The target is a ribosomal protein/NADH dehydrogenase domain-containing protein from Malassezia, and the sequence used here may be a single domain of it.

Target sequence: MPSARELATVLEFLQTGAASRRLPGVKSLQFRVPKKFSDRRDWTLMRRELPRLVYANPALQVDVEHPNDEPPSMQVQFSNMPARTIVFGEKNASDIVRELMTMAQFTEKPASS

The starting binder is an antibody Fv: VH: DVQLQESGPGLVKPSQSLSLTCSVTGYSITGVFVLNWIRQFPGNKLEWMGYIDWLLDEAYNPSLKNRVSITRDTSKNQFFLKLNSVTAEDTARYYCTRKGPRDEYWGQGTLVTVSA VL: DIVMTQSQKFMSTSVGDRVSITCKASQNIGNYLAWYQQKPGQSPKLLIYSASNRFTGVPDRFTGSGSGTDFTLTINNMKSEDLADYFCQQYKTDVPTFGAGTKLELK

Modelled complex:
Amino acid sequence: MPSARELATVLEFLQTGAASRRLPGVKSLQFRVPKKFSDRRDWTLMRRELPRLVYANPALQVDVEHPNDEPPSMQVQFSNMPARTIVFGEKNASDIVRELMTMAQFTEKPASS
Amino acid sequence: DVQLQESGPGLVKPSQSLSLTCSVTGYSITGVFVLNWIRQFPGNKLEWMGYIDWLLDEAYNPSLKNRVSITRDTSKNQFFLKLNSVTAEDTARYYCTRKGPRDEYWGQGTLVTVSA
Amino acid sequence: DIVMTQSQKFMSTSVGDRVSITCKASQNIGNYLAWYQQKPGQSPKLLIYSASNRFTGVPDRFTGSGSGTDFTLTINNMKSEDLADYFCQQYKTDVPTFGAGTKLELK
């Protein structure tokens, strides 16, 4: 699949729904994922969800590393709390994103309160 | 601020290899980016040469007949173009680019002349 | 490869004019078309993607239109800083290709 077309498709989608991907209080994400994706979850997370997260959060820094022989994971750095690691395990891509977004919302005061 | 700067020899002899470096400052190349090389011939024609992306997928223009490779060195925040077996038809201004979800950056380009 | 044709190599215009630059694809490319602006001595800059969406920071006097095979970039209220080469690019296929460009010049 051409990566340039993938990004263009994500851009068109993001313009209609990007606000739902906000990560307040998250400073950076570090992904440690294998070079070859043998799991459709990793493909969905890294090629579809991750560009959406980056688009919605202009200040977010992202680093993608490809270590050998370790479980895939994402480390989350927050502005005002200790870093957390989400080990992907048997979670699907939407579960990983939801867990990340829940952490982000928990660390920030709701605007309506 | 993100900046891209091409560097390499401005003159290359026919049949040799052309090697260019794109040095990126202001942000790491390990983010969600497609890293491209594009060249512009005399007369303004633009040609996409290939890319490497954040998942290490690569693709190349078939018109270059497998003469091209793109690699990166994340420790130096650089990515590279190698073009083998050059001829005078490879004389062009060579640009590196970084395309992300919100932005697209181009270097200023470097002129490479292939001449005996 | 998909051939992108810009039949107007040069266009003469004046400040304040409405200018339309055309681009034709050799095959249906849907809306997978971008427009780039290149000022003298500079690298190309993205203006329009997906045929009609302005890139961040692009003035609203630039509009893109068309789909399928026939595309137009329109500059309303032409300004002197808009004097440049304009290129269309298709990215529907795995091998992106560019038109040969249209140069805007003052009358």
């Amino acid at each position: 699949m051409p990566s340039a077309r993938e990004l263009a498709t994500v851009l068109e989608f993001l313009q209609t729904g990007a606000a739902s991907r906000r990560l307040p209080g998250v400073k950076s994400l570090q992904f440690r994922v294998p070079k070859k994706f043998s799991d459709r979850r990793d493909w969905t997370l890294m090629r579809r969800e991750l560009p959406r997260l980056v688009y919605a959060n202009p200040a977010l820094q992202v680093d993608v590393e490809h270590p050998n022989d370790e479980p895939p994971s994402m480390q989350v750095q927050f502005s005002n709390m200790p870093a957390r690691t989400i080990v992907f395990g048997e979670k699907n891509a939407s579960d990983i994103v939801r867990e990340l977004m829940t952490m982000a919302q928990f660390t920030e005061k709701p605007a309506s309160s | 601020d993100v900046q891209l700067q091409e560097s390499g020899p401005g003159l290359v002899k026919p049949s040799q290899s052309l090697s260019l470096t794109c040095s990126v400052t202001g942000y790491s190349i390990t983010g969600v980016f497609v890293l491209n090389w594009i060249r512009q011939f005399p007369g303004n024609k633009l040609e996409w040469m290939g890319y490497i992306d954040w998942l290490l997928d690569e693709a190349y223009n078939p018109s270059l007949k497998n003469r091209v490779s793109i690699t990166r060195d994340t420790s130096k925040n650089q990515f590279f173009l190698k073009l083998n077996s050059v001829t005078a038809e490879d004389t062009a201004r060579y640009y590196c680019t970084r395309k992300g979800p919100r932005d697209e950056y181009w270097g200023q380009g470097t002129l490479v002349t292939v001449s005996a | 490869d998909i051939v992108m044709t810009q039949s107007q190599k040069f266009m003469s215009t004046s400040v304040g004019d409405r200018v339309s630059i055309t681009c034709k694809a050799s095959q249906n490319i849907g809306n997978y078309l971008a427009w780039y602006q290149q000022k003298p001595g500079q690298s190309p800059k993205l203006l329009i993607y997906s045929a009609s969406n302005r890139f961040t920071g692009v003035p609203d006097r630039f509009t893109g239109s068309g789909s399928g095979t026939d595309f137009t970039l329109t500059i309303n209220n032409m300004k002197s800083e808009d004097l440049a080469d304009y290129f269309c690019q298709q990215y529907k296929t795995d091998v992106p290709t560019f038109g040969a460009g249209t140069k805007l010049e003052l009358k």

The site spans a helical stretch near the target's N-terminus, a second running from Met46 to Tyr55, a strand from Gln61 to Glu65, and loop residues including Lys35, Phe37 and His66. Binder residues are marked HC (heavy chain) or LC (light chain), and unmarked residues belong to the target. Numbering is sequential along each chain and follows no antibody scheme. All structures and outcomes here come from computational prediction, with no laboratory measurement behind them. Each round modifies the template, meaning the best design so far, and is compared with it.

Round 1 changes HC threonine 30 to lysine in CDR-H1. The threonine hydrogen-bonds to Asp63 and pairs its backbone with that of Val64. The substitution is predicted to be advantageous. Lysine keeps the backbone pairing and forms salt bridges with Asp63 and Glu65, while HC Tyr51 gains a hydrogen bond to the Met1 backbone. Alternate side chains on a strand point the same way, so a long, positive residue can reach both acids, which probably explains the gain. HC Lys30 joins the template.

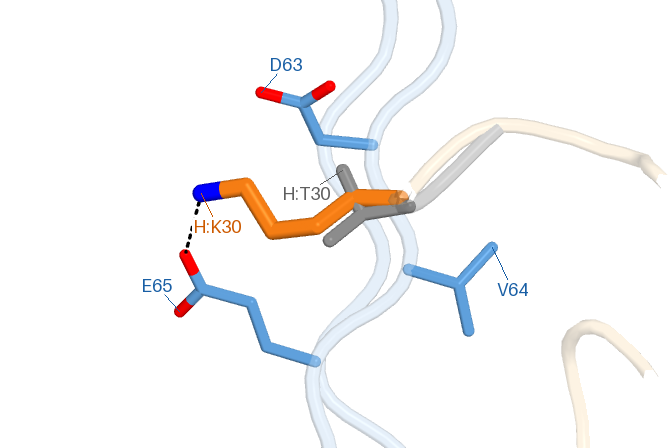
HC threonine 30 to lysine beside Asp63, Val64 and Glu65, with the old side chain gray, the new one orange and target residues blue. These views use one predicted model apiece and draw its polar contacts as dashes; the text counts only contacts that most of the models share.

Round 2 combines HC arginine 102 to glutamine with LC tyrosine 49 to phenylalanine. The CDR-H3 arginine lies against Tyr55 and Pro58 and hydrogen-bonds to the Tyr55 backbone. The framework tyrosine contacts Leu11 and hydrogen-bonds to Gln15. This variant ranks lower and is set aside. Glutamine keeps the arginine's contacts, and phenylalanine still meets Leu11 but has no hydroxyl for Gln15. Elsewhere, the bridge from HC Lys30 to Asp63, the hydrogen bond from LC Asn31 to Glu12 and the contact of HC Tyr51 with Pro2 disappear. These scattered losses may add up, though neither substitution can be singled out.

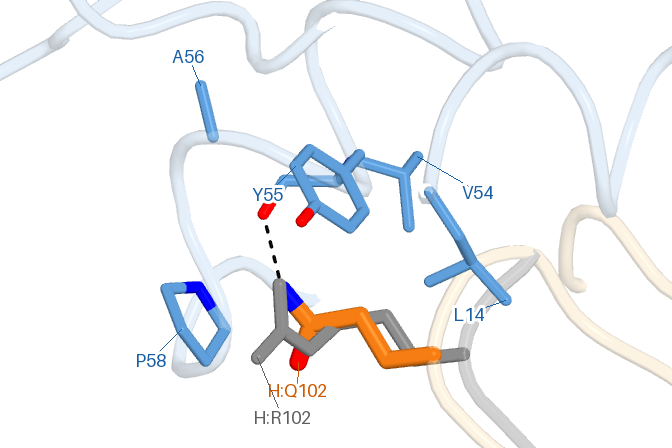
HC arginine 102 to glutamine, shown with Val54, Tyr55 and Pro58.

In round 3, HC lysine 30 to valine accompanies HC proline 101 to tryptophan. The lysine bridges to Asp63 and Glu65, and the CDR-H3 proline rests against Pro51, Val54 and Tyr55. The pair is predicted to be severely damaging, and the template stands. No reliable binding arrangement emerges, so new contacts cannot be read. Valine cannot make salt bridges, and tryptophan may be too large for the proline's place against the helix. Either or both could be responsible.

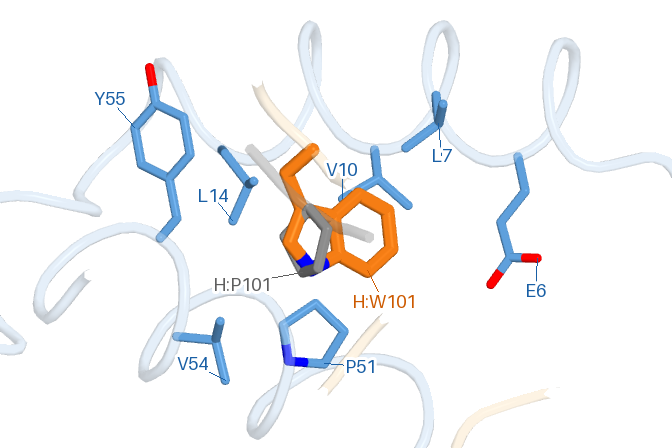
HC proline 101 to tryptophan near Leu7, Pro51, Val54 and Tyr55.

Round 4 tries HC leucine 55 to tyrosine in CDR-H2, where the leucine sits among Phe37, Met46 and Arg47. The variant underperforms in silico by a wide margin and is dropped. Tyrosine touches Val33, Lys35, Phe37, Met46, Val64 and His66, with hydrogen bonds to the Pro34 backbone and, through its own backbone, to His66. However, it leaves Arg47, and the light chain loses its hydrogen bonds to Glu12 and Gln15. Accommodating the ring may displace the binder, so a busier local contact pattern need not mean a better overall fit.

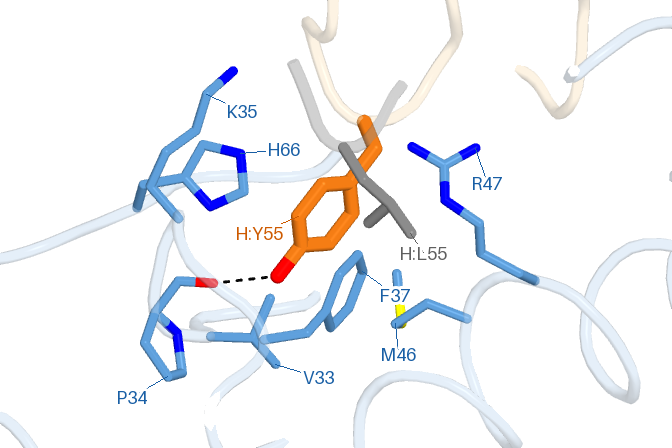
HC leucine 55 to tyrosine among Pro34, Lys35, Phe37, Met46, Arg47 and His66.

Round 5 pairs HC aspartate 57 to proline with LC aspartate 94 to proline. The first aspartate, in CDR-H2, forms a salt bridge with Arg47, and the second, in CDR-L3, contacts Pro2. The result is a far poorer predicted binder and is not kept. Its placement on the target is too uncertain to interpret. Removing negative charge near a basic surface and constraining both loop backbones are plausible causes, but the round does not separate them.

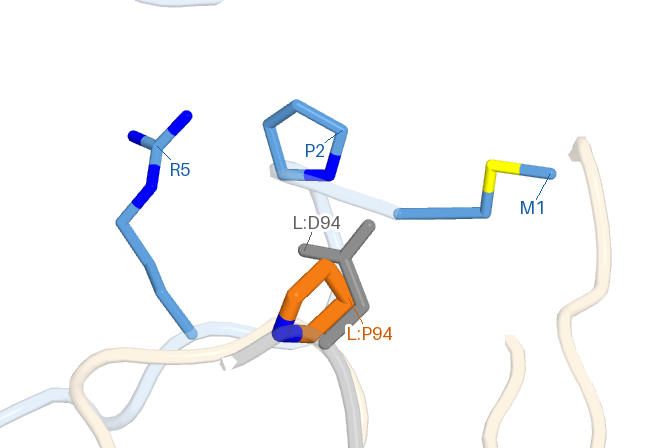
LC aspartate 94 to proline beside Met1, Pro2 and Arg5.

Round 6 makes LC tyrosine 32 to arginine and LC tyrosine 49 to valine. In the template, LC Tyr32 of CDR-L1 only grazes Arg5 and Thr9, while LC Tyr49 contacts Leu11 and hydrogen-bonds to Gln15. Together the substitutions are predicted to improve binding, and both enter the template. Arginine lies lightly against Thr9 and Glu12, and valine makes no consistent contact. HC Val34 loses Ser3, and HC Tyr51 loses its bond to Met1. The contacts do not explain the gain, although a positive charge near Glu12 might help. The Gln15 hydrogen bond is evidently dispensable in this combination.

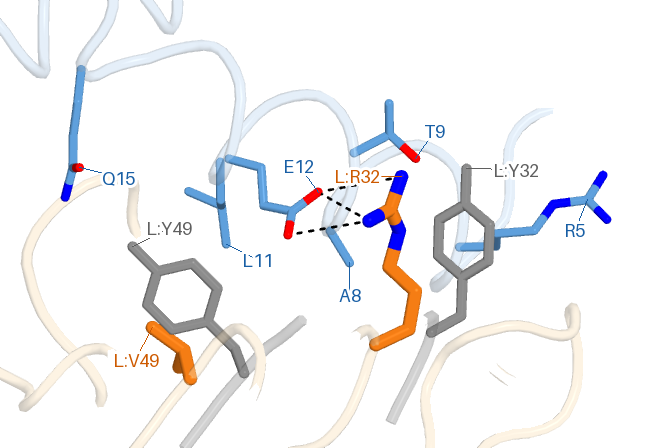
LC tyrosine 49 to valine and LC tyrosine 32 to arginine, with Arg5, Thr9, Leu11, Glu12 and Gln15.

Round 7 changes LC threonine 93 to isoleucine, at a CDR-L3 position that just brushes Arg5. The substitution is predicted to be tolerated, with no real gain, so the template keeps threonine. Isoleucine makes the same faint contact, which suggests that this side chain contributes little. HC Tyr51 loses its hydrogen bond to the Ser3 backbone and LC Asp94 its salt bridge with Arg5, at no evident cost.

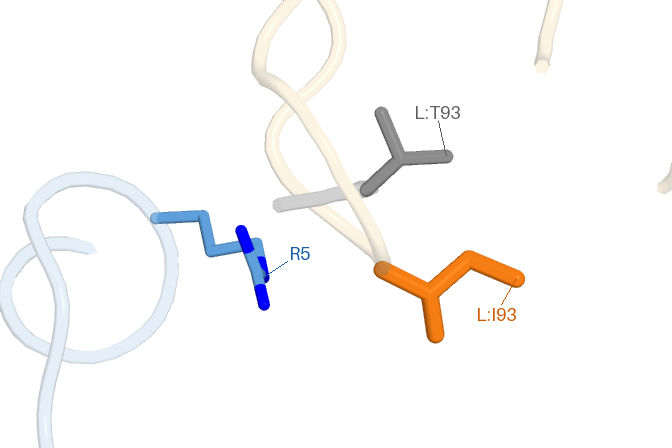
LC threonine 93 to isoleucine next to Arg5.

Round 8 tests HC leucine 55 to isoleucine, with the leucine still nestled against Phe37, Met46 and Arg47. The two designs rank about level, and leucine stays. Isoleucine touches the same residues. An aliphatic side chain of the same volume appears to fill this space equally well despite its different branching.

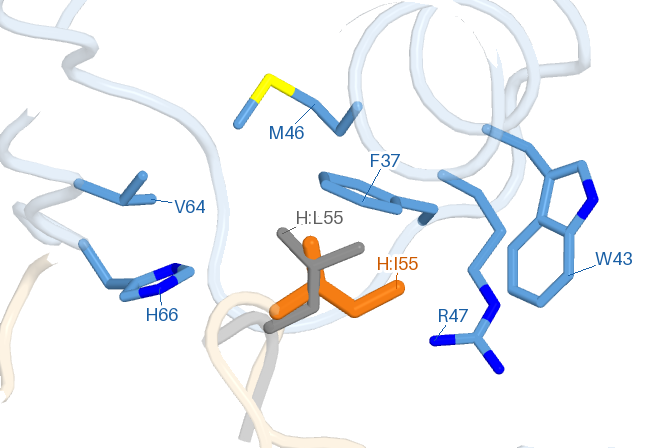
HC leucine 55 to isoleucine, shown with Phe37, Met46 and Arg47.

In round 9 the substitution is HC tyrosine 51 to isoleucine in CDR-H2. The tyrosine lies along Pro2, Ser3 and Ala4 and hydrogen-bonds to the backbone of Pro2 and Ser3. This is predicted to impair binding and is not adopted. Isoleucine has no lasting contact with the target, and a new hydrogen bond from HC Ser28 to Asp63 does not compensate. The shorter side chain probably cannot reach the N-terminal segment, and it has no hydroxyl to offer there.

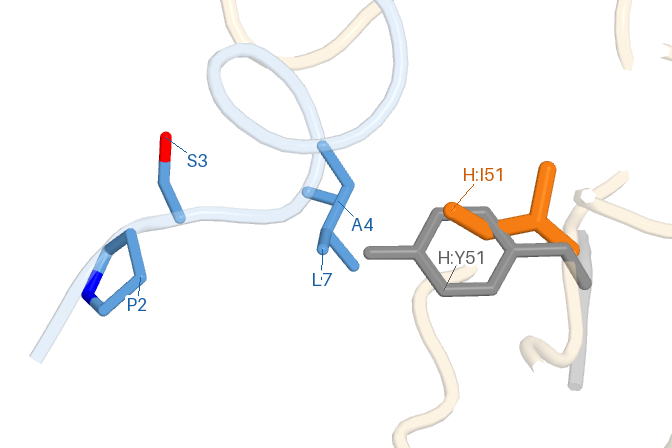
HC tyrosine 51 to isoleucine beside Pro2, Ser3, Ala4 and Leu7.

Round 10 alters neighbours in CDR-H2, HC leucine 56 to alanine and HC aspartate 57 to glutamate. The leucine contacts Lys35 and His66, while the aspartate touches Pro2 and bridges to Arg47. The variant ranks lower, leaving the template unchanged. Alanine retains Lys35 but no longer reaches His66. Glutamate preserves the salt bridge but loses the close fit against Pro2 and Arg47. Looser packing at either position could account for the decline, even with the charge conserved.

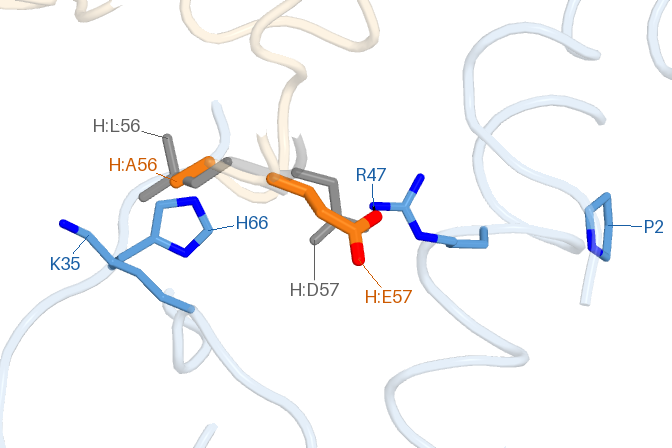
HC aspartate 57 to glutamate and HC leucine 56 to alanine, with Pro2, Lys35, Arg47 and His66.

Round 11 repeats HC leucine 55 to tyrosine, now in the template carrying LC Arg32 and LC Val49. The leucine's partners remain Phe37, Met46 and Arg47. Once more the substitution is predicted to be strongly damaging, and it is discarded. This time the ring meets Trp43, Met46, Arg47 and His66 and leaves Phe37, while HC Tyr51 loses its bond to Ser3. Different placements with the same outcome suggest that the ring does not fit where leucine does.

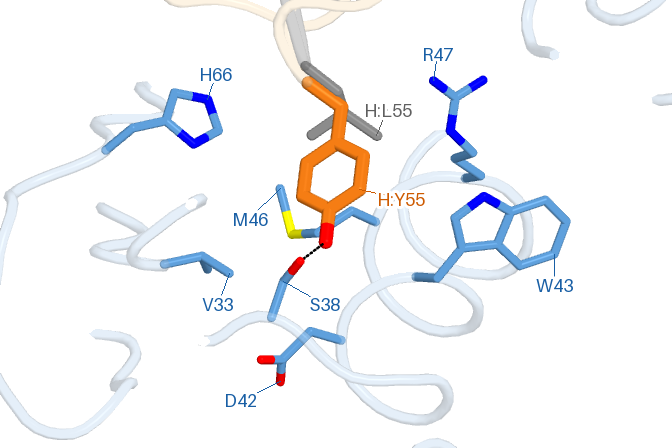
HC leucine 55 to tyrosine near Trp43, Met46, Arg47 and His66.

Round 12 changes HC leucine 55 to lysine, again replacing the side chain held by Phe37, Met46 and Arg47. The variant ranks far lower and is not carried forward. The prediction yields no dependable complex. A likely reason is that lysine brings a positive charge into a largely nonpolar space beside Arg47. Taken with isoleucine and tyrosine, this points to a need for a compact, uncharged side chain.

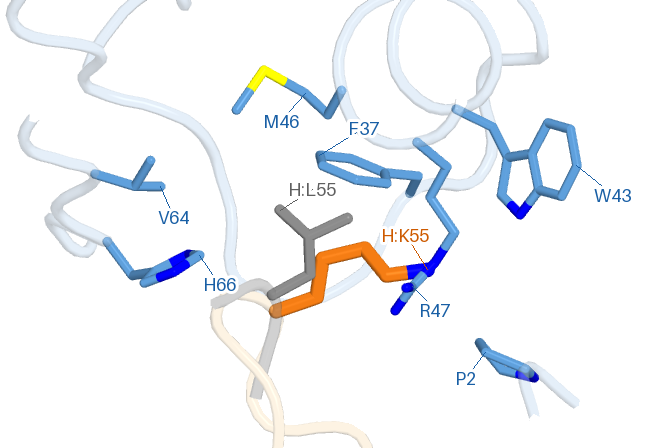
HC leucine 55 to lysine, laid onto the template's pose, with Phe37, Trp43, Met46 and Arg47.

Round 13 makes HC tryptophan 54 to tyrosine in CDR-H2. The tryptophan contacts Leu7 and Pro51 and hydrogen-bonds to the Met46 backbone, while its own backbone bonds to His66. The variant outperforms the template in silico and replaces it. Tyrosine keeps the hydrogen bonds but gives up the packing against Leu7 and Pro51. Elsewhere, LC Arg32 gains a salt bridge with Glu6, LC Val49 meets Thr9 and HC Tyr51 meets Arg5, while the HC Tyr51 bond to Ser3 and the LC Tyr91 contact with Ala8 are lost. The smaller ring may let the N-terminal helix settle differently while still reaching the Met46 backbone.

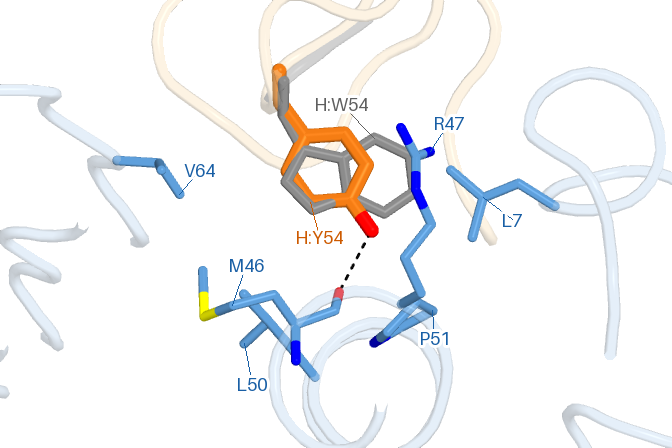
HC tryptophan 54 to tyrosine among Leu7, Met46, Leu50, Pro51 and Val64.

Round 14 tries HC lysine 99 to glycine in CDR-H3, where the lysine makes only glancing contact with Arg5 and Ala8. The predicted effect is neutral, and the template retains lysine. Glycine skims Pro2, and the pose shifts. LC Arg32 trades Glu6 for Glu12, and LC Val49 and LC Ser50 let go of Thr9, while HC Tyr51 picks up Ser3 and LC Tyr91 picks up Ala8. These exchanges seem to balance, suggesting that this region allows more than one comparable arrangement.

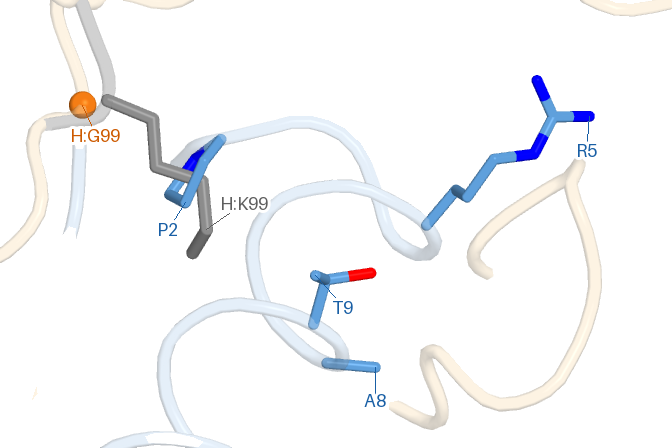
HC lysine 99 to glycine, shown with Pro2, Arg5, Ala8 and Thr9.

Round 15 changes LC tyrosine 91 to phenylalanine in CDR-L3. The tyrosine rests on Thr9 and hydrogen-bonds to its backbone. The substitution is predicted to be tolerated but offers no advantage, so tyrosine remains. Phenylalanine loses the hydrogen bond and only lightly touches Val10, which implies that the bond adds little.

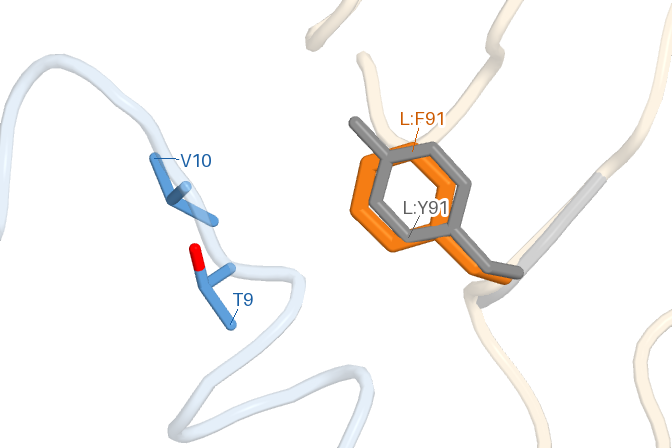
LC tyrosine 91 to phenylalanine beside Thr9 and Val10.

Round 16 tests HC tyrosine 54 to asparagine. The tyrosine hydrogen-bonds to the Met46 backbone and, through its own backbone, to His66. The variant is a much poorer predicted binder and is rejected. It cannot be placed on the target with confidence. Asparagine can donate a hydrogen bond, but it is probably too short to reach Met46 and too small and polar to fill the space an aromatic ring occupies.

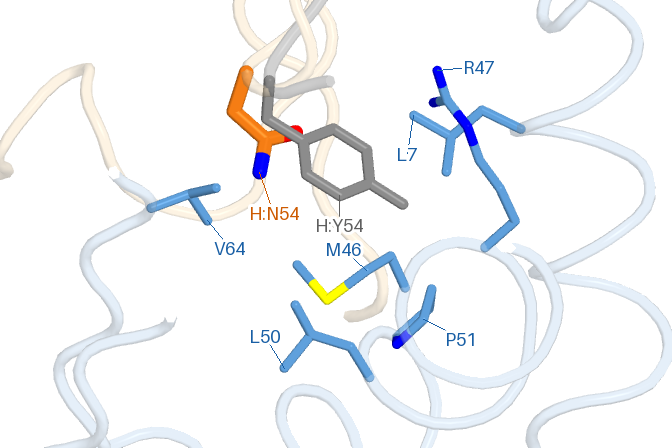
HC tyrosine 54 to asparagine near Leu7, Met46, Leu50, Pro51 and Val64.

The best design overall is the template from round 13, carrying HC threonine 30 to lysine, HC tryptophan 54 to tyrosine, LC tyrosine 32 to arginine and LC tyrosine 49 to valine. It ranks far higher than the starting design, and its interface is predicted with confidence.

Final sequence: VH: DVQLQESGPGLVKPSQSLSLTCSVTGYSIKGVFVLNWIRQFPGNKLEWMGYIDYLLDEAYNPSLKNRVSITRDTSKNQFFLKLNSVTAEDTARYYCTRKGPRDEYWGQGTLVTVSA VL: DIVMTQSQKFMSTSVGDRVSITCKASQNIGNRLAWYQQKPGQSPKLLIVSASNRFTGVPDRFTGSGSGTDFTLTINNMKSEDLADYFCQQYKTDVPTFGAGTKLELK

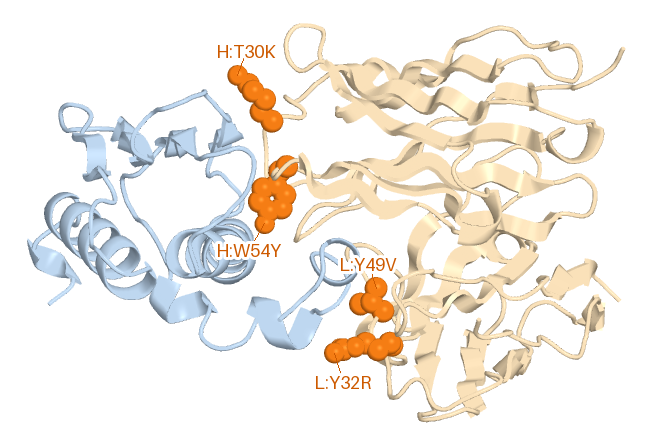
The whole final complex, with the target pale blue, the binder pale orange and the side chains that differ from the start as orange spheres.

Against this target, the predictions favor a heavy chain that matches charge along the strand and fits closely around Met46 and Arg47. HC 30 does best with a long, positive side chain for Asp63 and Glu65, with its backbone paired to Val64. HC 54 favors an aromatic hydrogen-bond donor, tyrosine over tryptophan, and HC 55 a compact aliphatic residue, leucine or isoleucine. At HC 51, tyrosine's reach toward the N-terminal segment is preferred to isoleucine. HC Leu56, the HC Asp57 bridge to Arg47, and HC Pro101 and HC Arg102 near Tyr55 are worth keeping, though they were changed only in pairs. HC Val32 on its hydrophobic patch and HC Asp53 beside Arg47 also contribute contacts but remain untested.

On the light chain, the predictions favor LC Arg32 and LC Val49 together, with the arginine near Glu6 or Glu12. LC 91, LC 93 and HC 99 each accept the substitution tried. The changes to avoid are tyrosine or lysine at HC 55, a small polar residue at HC 54, prolines together at HC 57 and LC 94, and valine at HC 30 combined with tryptophan at HC 101.